Student: How does a binder grip a surface where acidic side chains crowd around exposed hydrophobic ones? That is the problem posed by this site on an acyl carrier protein from Bacillota.

The target is: MTFDKLKAIIVEQFDVDEALVTPEADMQEDLGIDSLDVVDLIVIISEEFDIEIPDEAVDNIKTVGDIVAYIDSQQAE

The starting nanobody is: DVQLVESGGGLVHPGGSLRLSCAASGRTSGLYTMGWFRQAPGKDREFVAAIRLINGRTYYADSVQGRFTISRDNDKNSVYLQMNSLKPEDTAVYYCAATKKLLKRYRAEKFAYWGRGTQVTVSS

Backbone model:
């Protein structure tokens, strides 16, 4: 559910191949989404999921699954 | 919805400069990318430059890299294209375009909102 919603956002915003978007996918190496792109994506994700993502969490994001894990941790509370 | 209005076009000699402006109005919230395309007579629209509104990062077509500069004024919902070292092949109608997507590739079909265009003519 979180992953499917996040995947749809990534595919729509960056026009990446849907088949490449897996939890293990590296944002930069596998999807071509560099660190500046991730910062912009986080702004969109924060609005869509109604959460705040601190700078420390952004710095630790490498894979799609890292973003999913953070979103899930904020919504379990 | 979103309205885009270009200005600043004109006639200039080769080597000259022009500055285009694009003002966005209407429901502009959620616009993530604005940019410029151009269309010469008998050709398809081609990408010129884009700017991401979240962070100000800029992107340029190879043909204009180093000569054109895109910038923004967040206070006025305006985007600018400074065109230097103009060449006859830069002659075209220049269109402002905007989208609510971040994008990695700047193709015209990915932009939802368009201005009416402003003519730029580079001639002796």
């Amino acid at each position: 559910m979180t992953f499917d919603k996040l995947k749809a956002i990534i595919v729509e915003q960056f026009d990446v191949d849907e088949a490449l978007v897996t939890p293990e996918a590296d944002m930069q190496e596998d999807l071509g989404i560099d660190s500046l792109d991730v910062v912009d994506l986080i702004v969109i994700i924060s609005e869509e999921f109604d959460i705040e993502i601190p700078d420390e969490a952004v710095d630790n994001i490498k894979t799609v699954g890292d973003i999913v894990a953070y979103i899930d941790s904020q919504q379990a509370e | 919805d979103v309205q885009l209005v270009e200005s600043g076009g004109g006639l200039v000699h080769p080597g000259g400069s022009l500055r285009l402006s694009c003002a966005a109005s209407g429901r502009t919230s959620g616009l993530y990318t604005m940019g410029w395309f151009r269309q010469a007579p008998g050709k398809d629209r081609e990408f010129v430059a884009a700017i991401r509104l979240i962070n100000g990062r800029t992107y340029y077509a190879d043909s204009v890299q180093g000569r054109f500069t895109i910038s923004r004024d967040n206070d006025k919902n305006s985007v600018y294209l400074q065109m230097n070292s103009l060449k006859p092949e830069d002659t075209a109608v220049y269109y402002c375009a905007a989208t609510k997507k971040l994008l990695k590739r700047y193709r015209a079909e990915k932009f939802a909102y368009w201005g009416r265009g402003t003519q730029v003519t580079v001639s002796s």

Tutor: Carboxylates need water or polar partners, while nonpolar patches favor being covered. All structures here, and all verdicts on whether binding rises, falls or holds, are computed rather than measured.

Numbering runs sequentially along each chain, without an antibody scheme. The binder's CDR2 meets the target's helical stretch from Leu36 to Ile44, while CDR3 lies against Gln13, Phe14 and Asp15.

Student: What does the first step, K104L in CDR3, do?

Tutor: It is a predicted gain and becomes the running best. Lys104 packs against the target's Phe14 and Asp37 and forms a salt bridge with the latter. Leucine gives up the bridge, keeps the packing and also reaches Ile33. This spot seems to value hydrophobic fit above charge pairing.

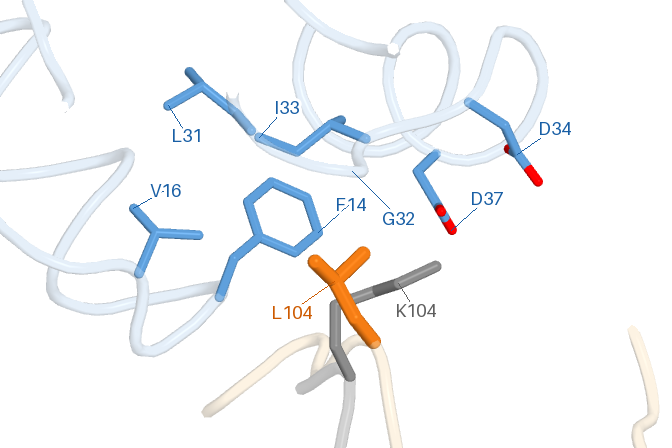
K104L near the target's Phe14, Ile33 and Asp37, with the old side chain gray, the new one orange and target residues blue. Each close-up shows one of several predicted models, with close polar atoms joined by dashes; the text counts only contacts that most of the models share.

Student: With Leu104 in place, what about I54P in CDR2?

Tutor: The calculation strongly disfavors it. Ile54 rests on the target's Val43 and Ile44, whereas the proline variant has no reliable placement. Proline probably cannot cover that hydrophobic patch as isoleucine does, and it also constrains the backbone.

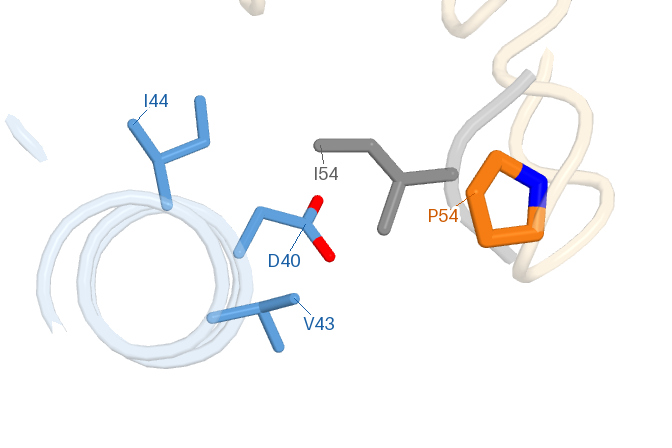
I54P with the target's Asp40, Val43 and Ile44.

Student: And L103S, in CDR3?

Tutor: That is a large predicted loss. Leu103 hydrogen-bonds to the target's Gln13, backbone to backbone. Serine could in principle do the same, yet no convincing complex emerges, so the contacts don't explain the result.

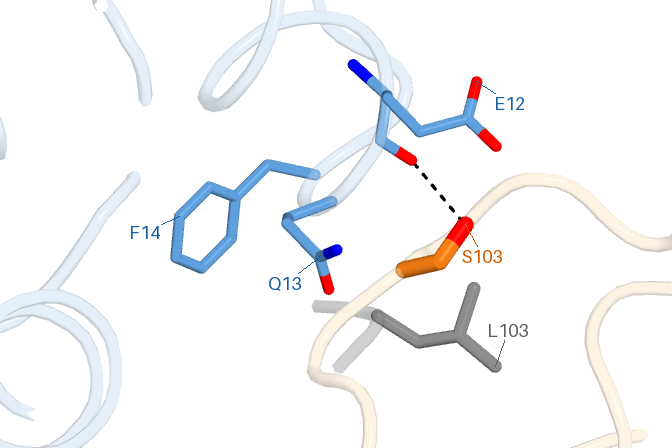
L103S with the target's Glu12, Gln13 and Phe14.

Student: How does R57P fare in CDR2?

Tutor: It comes out far behind in the prediction. In the running best, Arg57 lies against the target's Leu36 and pairs with Asp40. Proline has neither the reach nor the charge, which may be why its binding mode is uncertain.

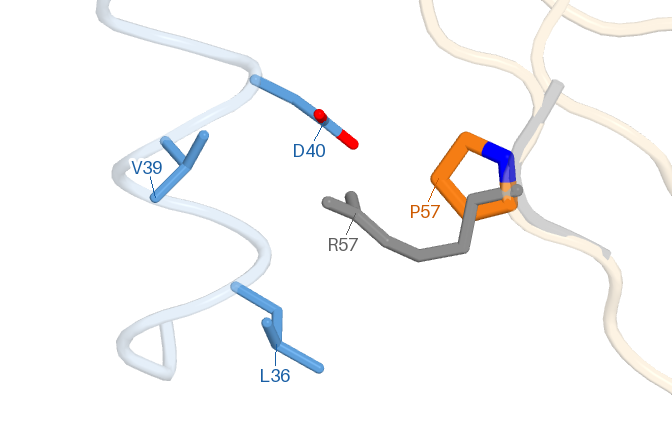
R57P, laid onto the earlier design's pose, with the target's Leu36, Val39 and Asp40.

Student: What happens with L104F?

Tutor: It is expected to hurt badly. Leu104 fits among the target's Phe14, Ile33 and Asp37, but with phenylalanine the nanobody finds no dependable pose. The rigid ring is plausibly too bulky, so hydrophobicity alone is not enough.

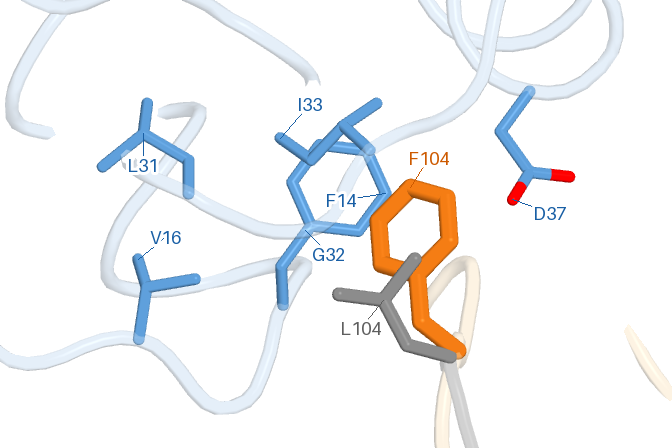
L104F with the target's Phe14, Ile33, Asp37 and their neighbors.

Student: What about K101Q, also in CDR3?

Tutor: It is predicted to be strongly deleterious. Lys101 packs against the target's Gln13, and the glutamine variant cannot be placed with confidence. Losing a positive charge near such an acidic protein may matter, although this lysine shows no salt bridge.

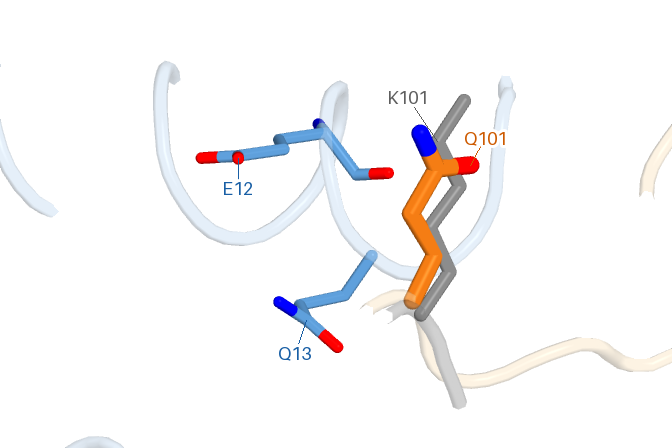
K101Q, laid onto the earlier design's pose, with the target's Glu12 and Gln13.

Student: And L104S?

Tutor: Here the predicted loss is large. Leucine's packing on the target's Phe14, Ile33 and Asp37 gives way to an uncertain complex. Serine is presumably too small and polar. Taken together, the variants suggest a space suited to a fairly long, nonaromatic side chain, which lysine partly supplies and leucine supplies better.

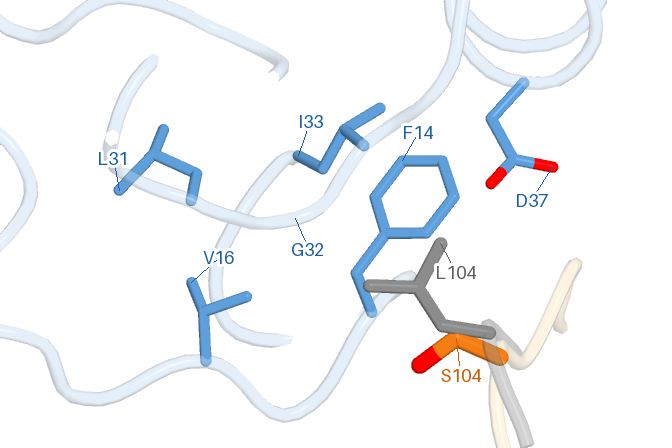
L104S with the target's Phe14, Ile33, Asp37 and nearby residues.

Student: How does L103I compare with the running best?

Tutor: It falls far behind in the prediction. Leu103 offers its backbone hydrogen bond to the target's Gln13, while the isoleucine variant yields no trustworthy arrangement. Since serine also fares poorly, leucine's particular shape may support the loop, but the contacts cannot show that.

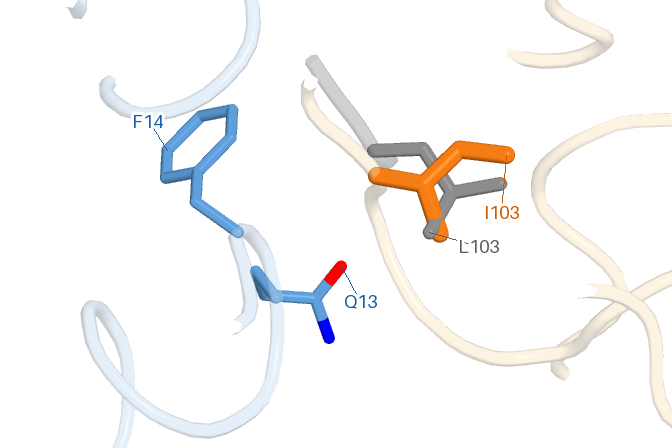
L103I, laid onto the earlier design's pose, with the target's Gln13 and Phe14.

Student: What does K100R do in CDR3?

Tutor: The calculation favors it, so Arg100 joins Leu104 in the running best. Lys100 only grazes the target's Gln13, whereas Arg100 hydrogen-bonds to it through the binder's backbone. The charge is preserved, and the new side chain may help indirectly by adjusting how the loop sits.

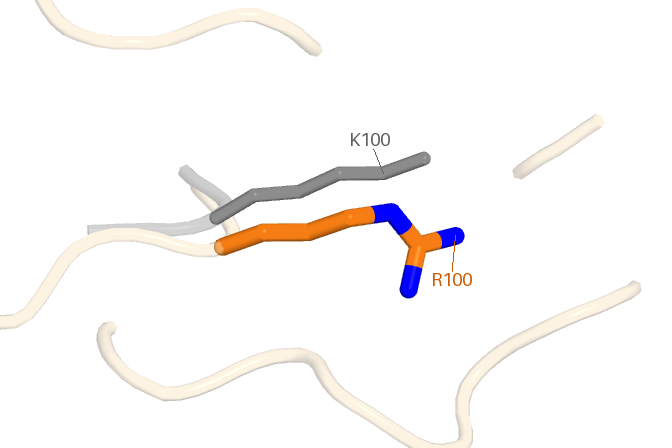
K100R, with no target residue close enough to be drawn.

Student: What about L102I in the same loop?

Tutor: It is strongly disfavored by the calculation. Leu102 hydrogen-bonds through its backbone to the target's Gln13 and packs against Gln13, Phe14, Asp40 and Ile44. With isoleucine, no pose is well supported. Branching next to the backbone may fit poorly in such a surrounded position.

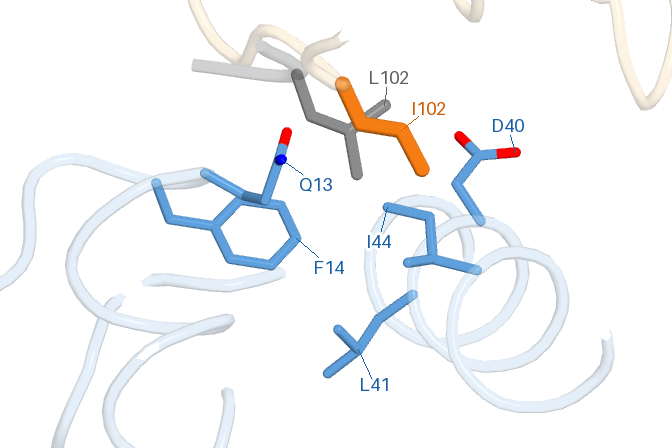
L102I with the target's Gln13, Phe14, Asp40, Leu41 and Ile44.

Student: And L103I, now with Arg100 present?

Tutor: Again it is expected to hurt greatly. The running best retains the backbone bond between Leu103 and the target's Gln13, and the variant still lacks a credible placement. Arg100 does not make this swap tolerable.

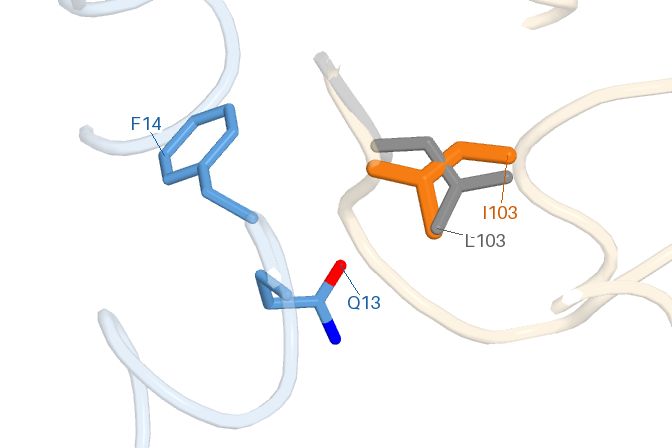
L103I, overlaid on the earlier design's pose, beside the target's Gln13 and Phe14.

Student: What comes of Y59L in CDR2?

Tutor: It is a predicted loss. Tyr59 just brushes the target's Asp37, and leucine makes no consistent contact. Elsewhere, the binder's Leu104 picks up packing on Ile33, which the running best no longer shows, while its Lys110 stops packing on Asp15. This peripheral mutation may shift the whole nanobody a little.

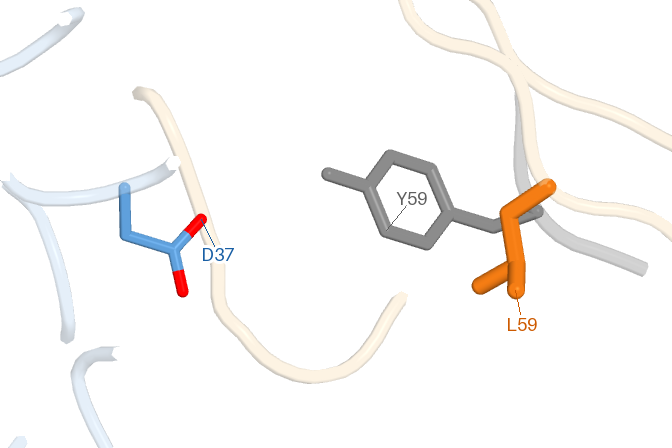
Y59L with the target's Asp37.

Student: And I54V?

Tutor: That mutation is predicted to be highly deleterious. Ile54 here packs on the target's Asp40 and Val43, and valine leaves the complex ill defined. Valine is just one carbon smaller, so, as with proline, the likely problem is insufficient reach across the helix.

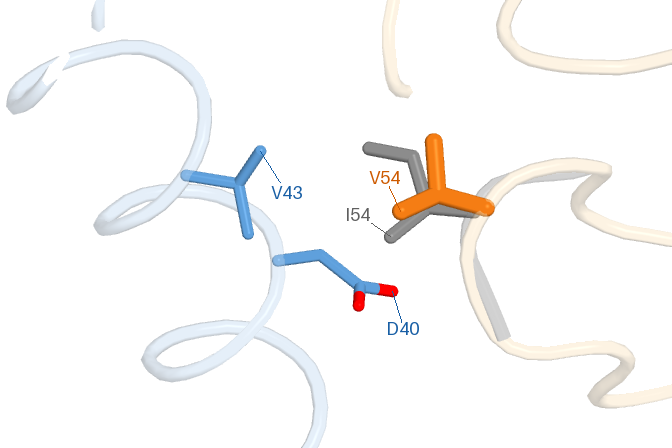
I54V, laid onto the earlier design's pose, with the target's Asp40 and Val43.

Student: How does R57H do?

Tutor: It comes out far behind in the prediction. Arg57 lies along the target's Leu36 at this stage, while the histidine variant settles into no clear pose. Histidine is shorter and mostly uncharged at neutral pH. Like the proline result, this suggests a need for length, positive charge or both.

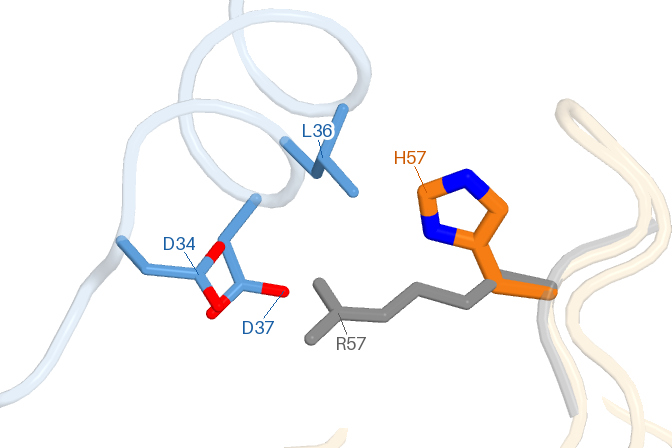
R57H, laid onto the earlier design's pose, with the target's Asp34, Leu36 and Asp37.

Student: What about N55S in CDR2?

Tutor: It is a large predicted gain and is carried into the running best. Asn55 hydrogen-bonds to the target's Asp40. Serine keeps such a bond and adds one from its backbone. The binder's Ile54 also gains packing on Ile44, and its Leu102 on Leu41. The shorter side chain probably lets the loop draw closer to the carboxylate, seating the hydrophobic residues better.

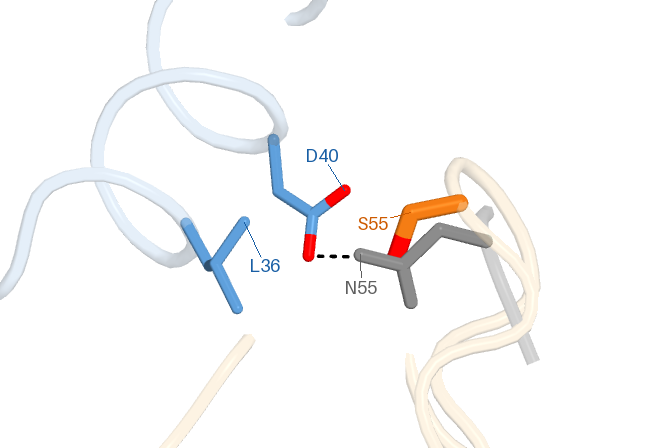
N55S with the target's Leu36 and Asp40.

Student: And L102I with Ser55 in place?

Tutor: The calculation strongly disfavors it. This time isoleucine reproduces leucine's backbone bonds to the target's Gln13 and its packing on Gln13, Phe14, Asp40, Leu41 and Ile44. The binder's Ile54 does lose contact with Ile44, but that hardly explains so large a drop. Touching the same residues need not mean fitting equally well.

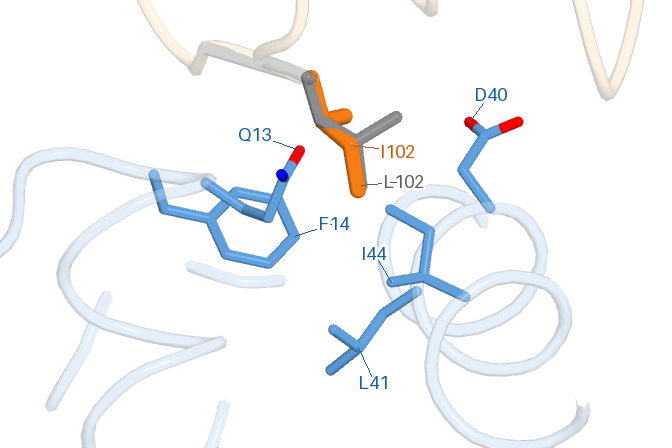
L102I among the target's Gln13, Phe14, Asp40, Leu41 and Ile44.

Student: Which design is best overall?

Tutor: The one combining K104L, K100R and N55S. It comes out far ahead of the start in the prediction, though its modelled interface is only moderately certain.

Its sequence is: DVQLVESGGGLVHPGGSLRLSCAASGRTSGLYTMGWFRQAPGKDREFVAAIRLISGRTYYADSVQGRFTISRDNDKNSVYLQMNSLKPEDTAVYYCAATRKLLLRYRAEKFAYWGRGTQVTVSS

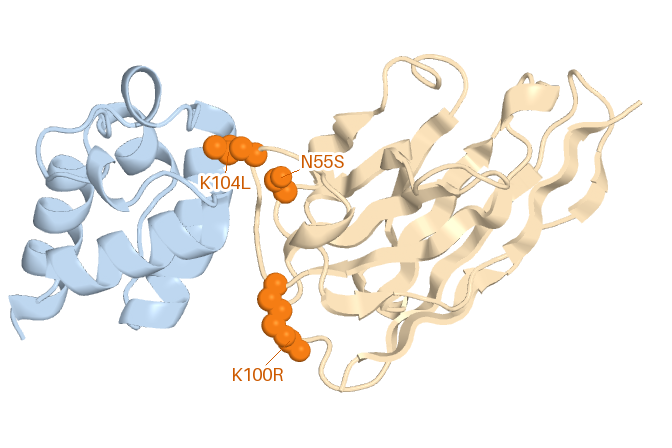
The whole final complex, with the target pale blue, the binder pale orange and side chains that differ from the start as orange spheres.

Student: So what does this target want from a binder?

Tutor: The predictions favor closely fitted aliphatic side chains on its hydrophobic patches. The binder's Leu102 spans Phe14, Leu41 and Ile44, and its Ile54 covers Val43 and Ile44, joined on Ile44 by Tyr32 of CDR1. Leu104 rests on Phe14, its other contacts varying between models.

Around that core, they favor hydrogen-bond donors and positive charge. Small, polar Ser55 engages the target's Asp40, while the backbone of Arg100, Leu102 and Leu103 holds Gln13, with Lys101 packed alongside. In the final model, the binder's Arg52 forms salt bridges with Asp37 and Asp40, Arg57 with Asp34 and Asp37, and Lys110 with Asp15, although no step tests positions 52 or 110.

The calculations argue against shortening Ile54, putting proline or histidine at 57, glutamine at 101 or leucine at 59, and placing an aromatic ring or serine at 104. They also favor keeping leucine at 102 and 103, where even its isomer isoleucine is expected to hurt badly.